Side-chain chemistry of an antibody Fv against an antibiotic biosynthesis monooxygenase

A binder at this site had to cover nonpolar side chains and a glycine- and proline-containing loop while accommodating the acidic and basic residues around them. The target was an antibiotic biosynthesis monooxygenase from Actinomycetota, and the binder was an antibody Fv. All complexes were modeled, so structures and binding outcomes alike were predictions rather than measurements.

Target sequence: MNHLRIAKYDVLKGTSKEVAEVAVGPGGILDIYRSMPGFQAYSLLEIDAITVMGITAWETHEEAEAATRAAAEWVATHLEGRIHRTSNEIGDSLFWEGVMSK

Starting design: VH: QVQLVQSGAEVKKPGSSVKVSCKASGYTSTSYQVSWVRQAPGQGLEYLGYILSGGIYPNYNEKFKGRVTITADKSTSTAYMELSSLRSEDTAVYYCARASIYPDDPDYQLVWGQGTMVTVSS VL: DVVMTQSPLSLPVTLGQPASISCRSSQSVETVVGINYLNWFQQRPGQSPRRLIYKASNRDSGVPDRFSGSGSGTDFTLKISRVEAEDVGVYYCMQMVQLPYTFGQGTKLEIK

Predicted starting complex, target first:
Amino acid sequence: MNHLRIAKYDVLKGTSKEVAEVAVGPGGILDIYRSMPGFQAYSLLEIDAITVMGITAWETHEEAEAATRAAAEWVATHLEGRIHRTSNEIGDSLFWEGVMSK
Amino acid sequence: QVQLVQSGAEVKKPGSSVKVSCKASGYTSTSYQVSWVRQAPGQGLEYLGYILSGGIYPNYNEKFKGRVTITADKSTSTAYMELSSLRSEDTAVYYCARASIYPDDPDYQLVWGQGTMVTVSS
Amino acid sequence: DVVMTQSPLSLPVTLGQPASISCRSSQSVETVVGINYLNWFQQRPGQSPRRLIYKASNRDSGVPDRFSGSGSGTDFTLKISRVEAEDVGVYYCMQMVQLPYTFGQGTKLEIK
């Protein structure tokens, strides 16, 4: 069963694409997620140029909760004044159908 | 001007530990990565690991897992690398290097410390 | 680990002539957002390394424009258009896409 964390952010400085660059670059949150138990997937959606939505998938609900805390700490430490979280949800996948191409 | 100043050279016996410090000055960025790299005499560069600003999320090269510990003290702007169970092949110059994680920060330029020679001999 | 392989390992060059150093990775160093996290460093004799190029092709602050980087994915090149005496040293490529970050073996540039 996949456990998804979904968070939405306003981009206060720069653009959604620049946030994605930082997220996957050196010192970004992707490396942190990869080091955490139960990590399955990460996607950062460009809703528009100043709005992003992060989606992570985890093996357990507790791992998704730990990821939420890690992301909040990373954002508070490194993106203060650059993005602002407007929503955060953890959901247990009732089903998952299909695959996504890269 | 920005700079990193490392602690002085050390001579150690096999089986002991060494802790190298890296003090930053002149920086304005608050979001940065401090990396540790070593270079054995006449050899190339080898990555040990990093720590993010605020002393969080240390990450280590698996080759050194269990022997390397990277920490930081926010109040003194100092990062530390400790290598335990030293062997003769750990003889090297140890460098710290720091850069902001944001390309648009004034402190994005990667700056290296002067290096710390650690000699492990019986 | 991503293996970084440099060629040549020794590069004697006549002053004023061009030099070219190749770096090949065992896996792509392109991130999921299309950025190649490939750095080039210069280490002069007795000194700490100095970054020349970041993200494959961007010169770091204060680096002369005779240095240029190119390439993507797994194949990268550092070029020096006109070698000067101060360019003597060892040059390393480094990937920063996959932990642990890894360096090439180094290329020693010497003046003939």

Numbering is sequential along each chain. Binder residues carry VH or VL, and residues without a prefix belong to the target. Each round was built on and compared with the baseline, the best design up to that point.

Round 1 paired VH Leu52Ile with VH Ile56Gln in CDR-H2, and predicted affinity fell below that of the start. VH Leu52 had rested against Gly27 and His78, and VH Ile56 against Glu73. The variant could not be placed reliably on the target, so its contacts offered no explanation, and both mutations were dropped.

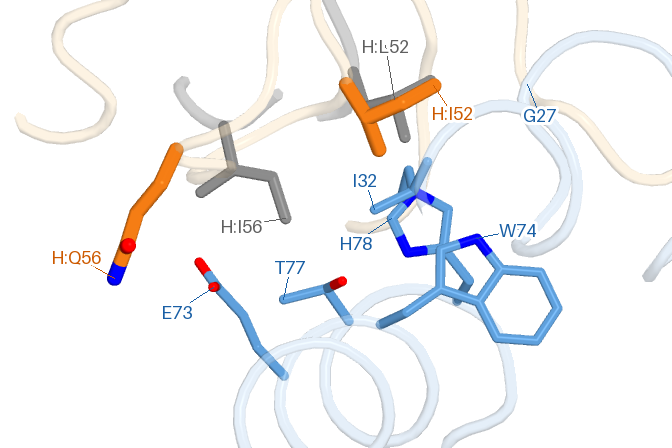
VH Leu52Ile and VH Ile56Gln near Gly27, Glu73 and His78, with old side chains gray, new ones orange and target residues blue. Each close-up shows one of several predicted models, with close polar atoms joined by dashes; some don't hold up in repeat predictions, and the text doesn't count them.

In round 2, the CDR-L3 variant VL Met96Gln was predicted to bind on a par with the baseline. Glutamine, polar but similar in length, lay against Pro26 as methionine had, while VL Val32 lost touch with Val24. The baseline stood.

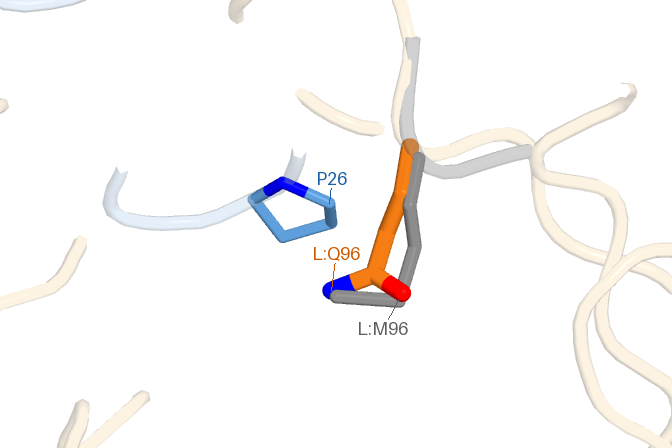
VL Met96Gln beside Pro26.

Round 3 introduced VL Val32Pro in CDR-L1, and the modeled hold on the target was firmer. Valine had touched only Val24, whereas proline also reached Leu30. The wider nonpolar contact may have helped, as may the ring's restraint of the loop backbone. This variant became the baseline.

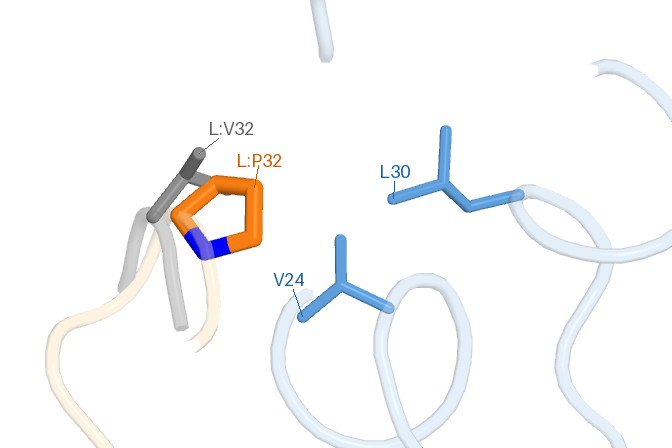
VL Val32Pro with Val24 and Leu30.

With VH Tyr102Leu in CDR-H3, round 4 ended in far better predicted binding. Tyrosine had contacted Val22, His78, Leu79 and Arg82 and hydrogen-bonded to the His78 backbone. Leucine kept only Val22 and Arg82. Elsewhere, VH Ser31 gained a hydrogen bond to His78, and VL Tyr101 lost one to Asp31. The aromatic ring may have been too bulky to sit comfortably despite its broader contact. Leucine was carried forward.

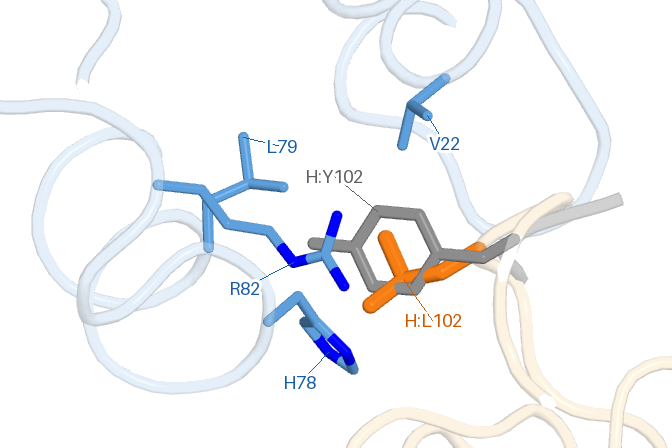
VH Tyr102Leu among Val22, His78, Leu79 and Arg82.

The outcome of round 5, VL Val97Ile in CDR-L3, was a predicted loss of binding. Valine had only grazed Asp31 and Arg34, while isoleucine formed a backbone hydrogen bond to Arg34. VH Tyr57 also met Trp74, and VL Tyr101 regained its bond to Asp31. These gains did not explain the loss, and valine stayed.

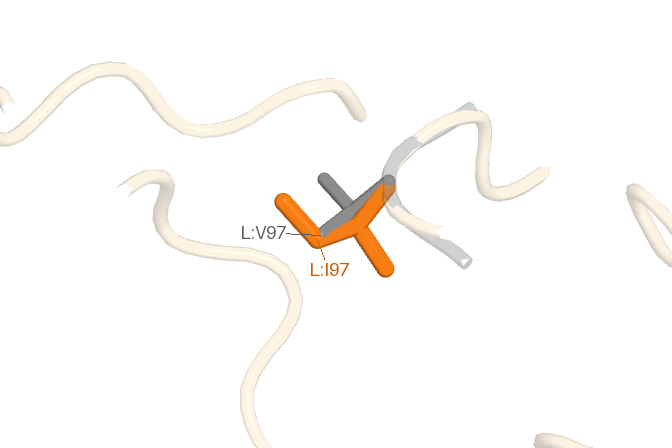
VL Val97Ile, with no target residue near enough to be drawn.

Round 6 tested VH Ile101Glu in CDR-H3, which lowered computed affinity. Isoleucine had lain against Gly27, Trp74 and His78, but glutamate kept only Gly27. A carboxylate is costly to remove from water and probably suited these ring surfaces less than a hydrocarbon did. The mutation was discarded.

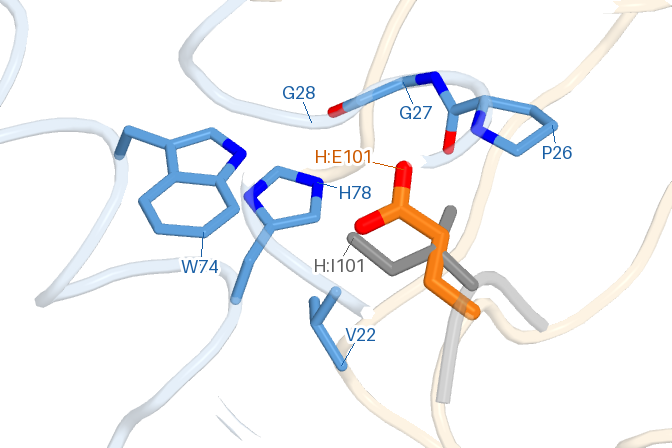
VH Ile101Glu near Gly27, Trp74 and His78.

In round 7, the variant combining VH Pro58Thr in CDR-H2 with VL Met96Gln behaved as an improved binder in the model. Neither residue at VH 58 made lasting contact with the target, and VL 96 stayed on Pro26. However, VH Tyr50 gained contact with Gly27 and a hydrogen bond to Asp31, and VH Ser53 added a backbone hydrogen bond to His78. VH Ile56 left Thr77, while VH Tyr57 lost its Ala70 contact and its bond to Glu73. Removing proline may have let CDR-H2 settle differently. Both mutations entered the baseline.

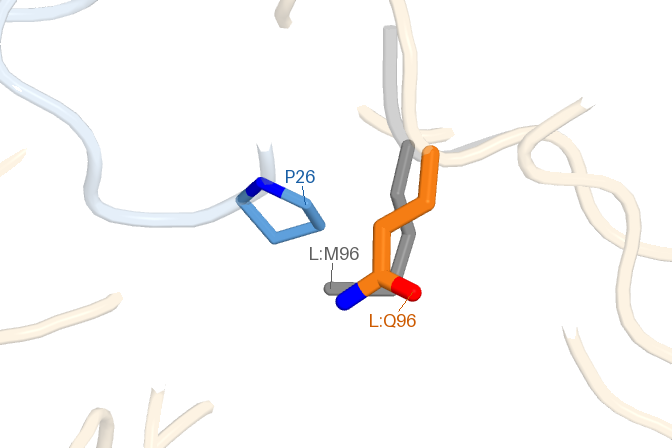
VL Met96Gln next to Pro26.

Judged against this baseline, the round 8 variant, VH Asp104Trp in CDR-H3, had a predicted hold neither firmer nor looser. A salt bridge to Arg82 gave way to packing against Glu18, Val22, Leu79 and Arg82. VH Ser53 lost its bonds to His78, and VH Leu102 left Arg82. The broad indole surface plausibly offset these losses, and aspartate was retained.

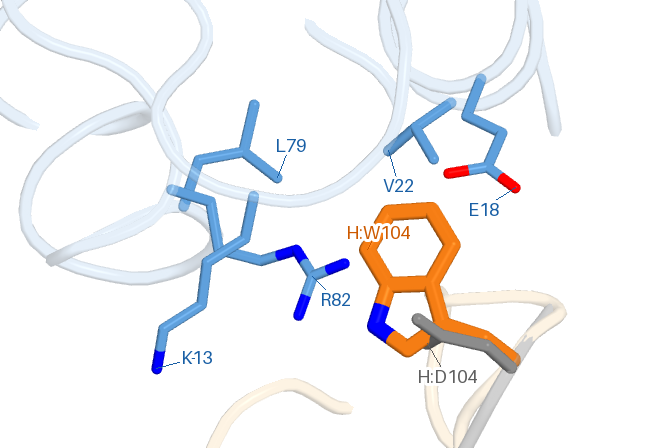
VH Asp104Trp with Glu18, Val22, Leu79 and Arg82.

As for VH Tyr57His in CDR-H2, round 9 left modeled binding about as before. Tyrosine had spanned Asp31, Ile32 and Ser35, whereas the smaller ring reached only Ile32. VH Tyr50 also let go of Gly27 and Asp31, while VH Ile56 regained Thr77. The full reach of tyrosine seemed dispensable, but the baseline was unchanged.

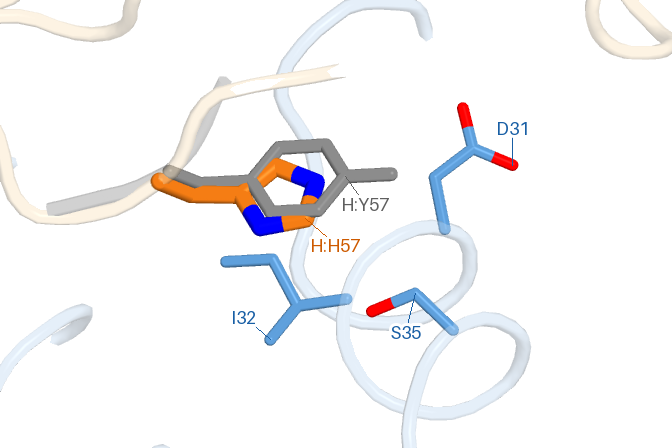
VH Tyr57His beside Asp31, Ile32 and Ser35.

The outcome of round 10, VL Ile35His in CDR-L1, was no real change in predicted binding. Histidine preserved the packing against Glu21 and added a hydrogen bond to it. That bond may only have repaid the cost of displacing water, and the mutation was not kept.

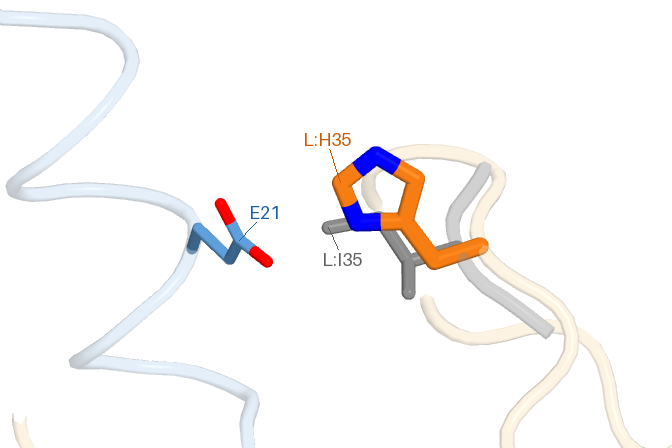
VL Ile35His beside Glu21.

Round 11 tested VH Leu102Gln, which neither raised nor lowered expected affinity. Glutamine kept the Val22 and Arg82 contacts and bonded to the His78 backbone, as tyrosine once had, while VH Ser53 lost a bond to His78. This suggested that moderate size mattered more here than hydrophobicity. Leucine remained.

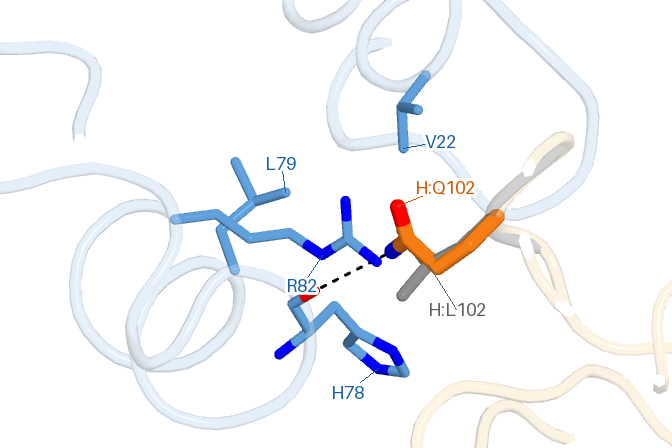
VH Leu102Gln among Val22, His78, Leu79 and Arg82.

In round 12, the variant with VH Ser31Thr in CDR-H1 and VH Asp104Ala was predicted to be a weaker binder. Threonine kept serine's packing and hydrogen bond at His78, but alanine gave up the Arg82 salt bridge without replacing it. VH Tyr50 lost Gly27 and Asp31, while VH Tyr57 gained bonds to Ala70 and Glu73. The missing salt bridge was a plausible cause, though neither mutation was tested alone. Both were dropped.

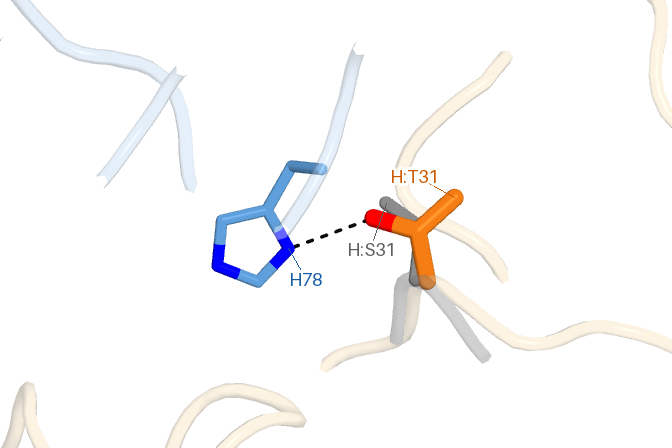
VH Ser31Thr beside His78.

Round 13 made the reversion VL Gln96Met, and the computed hold matched the baseline's. Methionine took glutamine's place on Pro26, which VH Gln33 now also touched. Together with round 2, this pointed to VH Pro58Thr as the source of the round 7 gain. Glutamine stayed at VL 96.

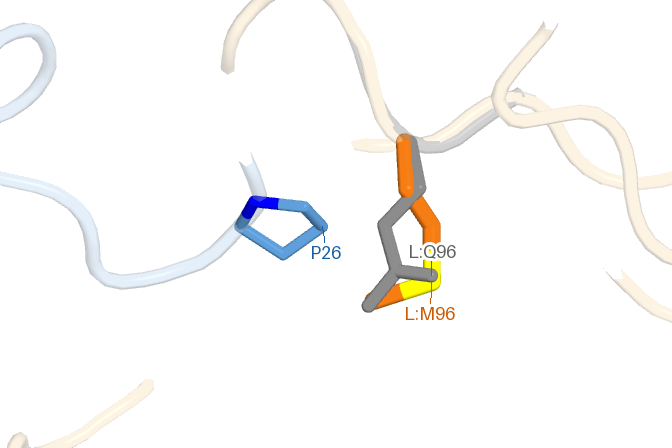
VL Gln96Met beside Pro26.

With VH Ile101Leu in round 14, the design was expected to bind about as well as before. Leucine covered Gly27 and His78 as isoleucine had, although VH Ser53 lost its backbone bond to His78. Set beside round 6, this implied that nonpolar character counted for more than branching. Isoleucine was retained.

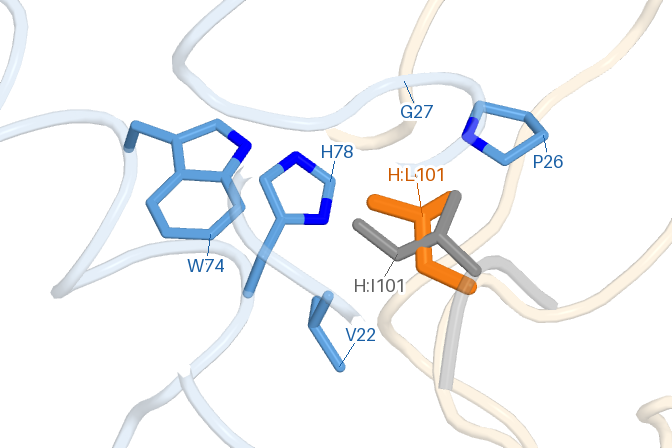
VH Ile101Leu near Gly27, Trp74 and His78.

The outcome of round 15, VH Ser31Phe with VL Tyr37Asn in CDR-L1, was a large predicted loss of binding. Phenylalanine still touched His78 but lacked serine's hydrogen-bonding hydroxyl. The short asparagine hardly reached Gly25 and Pro26, which tyrosine had covered. CDR-H2 contacts shifted too, with VH Tyr50 leaving Gly27 and Asp31. Either mutation or both could have been responsible, and neither was kept.

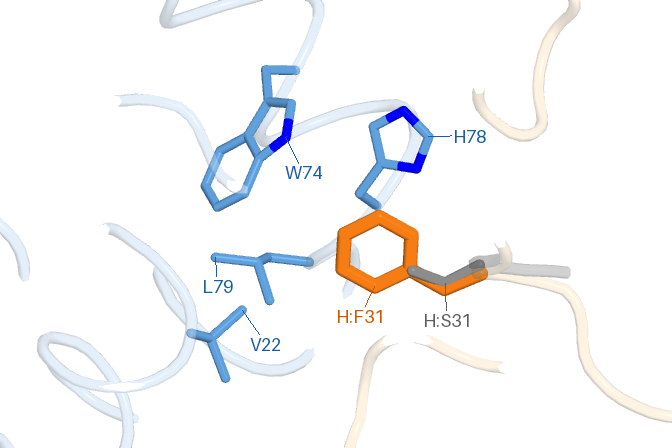
VH Ser31Phe with Val22, Trp74, His78 and Leu79.

Round 16 tested VH Ser53Ala in CDR-H2, and modeled affinity stayed level. Serine's hydrogen bonds to His78 disappeared, and alanine merely brushed Thr77 and His78. VH Tyr50 again lost its contacts, while VH Ile101 reached Val22. The lost bonds apparently offered little net benefit. The baseline stood.

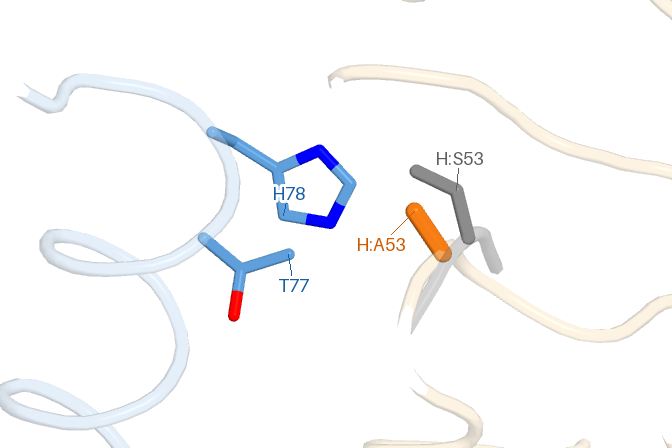
VH Ser53Ala near Thr77 and His78.

In round 17, the CDR-L1 variant carrying VL Thr31Val and VL Ile35Lys behaved as a poorer binder in the prediction. Valine settled against Val24, which threonine had only skimmed. Lysine lay against Glu21 as isoleucine had, but formed no salt bridge. VL Tyr37 gained a bond to Glu21, and VH Tyr50 left Gly27. An unpaired charge may have been costly, but the contacts did not settle the cause. Both mutations were set aside.

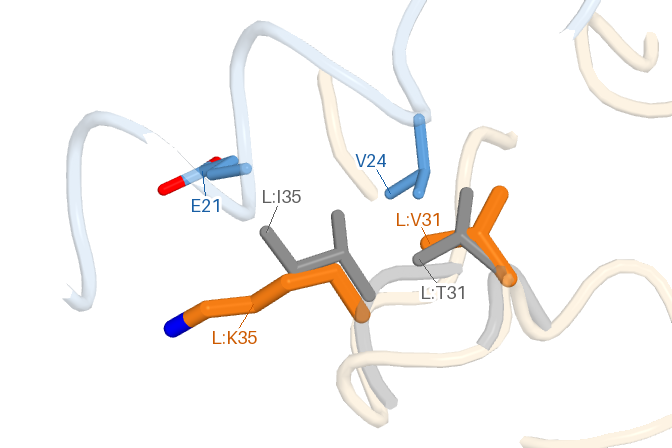
VL Thr31Val and VL Ile35Lys with Glu21 and Val24.

The best design overall came from round 7 and was predicted to bind far better than the start. It carried VH Pro58Thr, VH Tyr102Leu, VL Val32Pro and VL Met96Gln.

Final design: VH: QVQLVQSGAEVKKPGSSVKVSCKASGYTSTSYQVSWVRQAPGQGLEYLGYILSGGIYTNYNEKFKGRVTITADKSTSTAYMELSSLRSEDTAVYYCARASILPDDPDYQLVWGQGTMVTVSS VL: DVVMTQSPLSLPVTLGQPASISCRSSQSVETPVGINYLNWFQQRPGQSPRRLIYKASNRDSGVPDRFSGSGSGTDFTLKISRVEAEDVGVYYCMQQVQLPYTFGQGTKLEIK

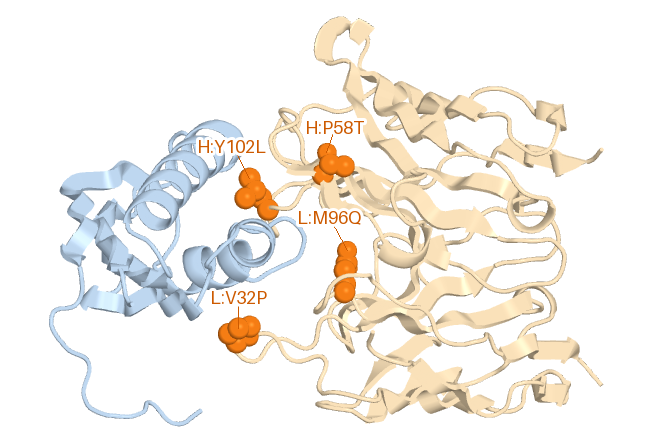
The final complex, with the target pale blue, the binder pale orange and side chains that differ from the start as orange spheres.

The predictions favored a binder that surrounded His78 with VH Ser31, VH Leu52 and an aliphatic residue at VH 101, and covered Gly25 and Pro26 with VL Tyr37. They preferred a medium-sized leucine or glutamine at VH 102 against Val22 and Arg82, proline at VL 32 against Val24 and Leu30, and threonine over proline at VH 58. Salt bridges joined VL Lys55 to Glu21 and VH Asp104 to Arg82, although tryptophan packing could replace the latter. VH 53 tolerated alanine, VH 57 and VL 35 tolerated histidine, and VL 96 took methionine or glutamine.

The predictions argued against tyrosine at VH 102, glutamate at VH 101 and isoleucine at VL 97. They also disfavored the paired mutations tried at VH 52 and 56, VH 31 and 104, and VL 31 and 35, and most strongly a bulky phenylalanine at VH 31 combined with loss of the aromatic ring at VL 37.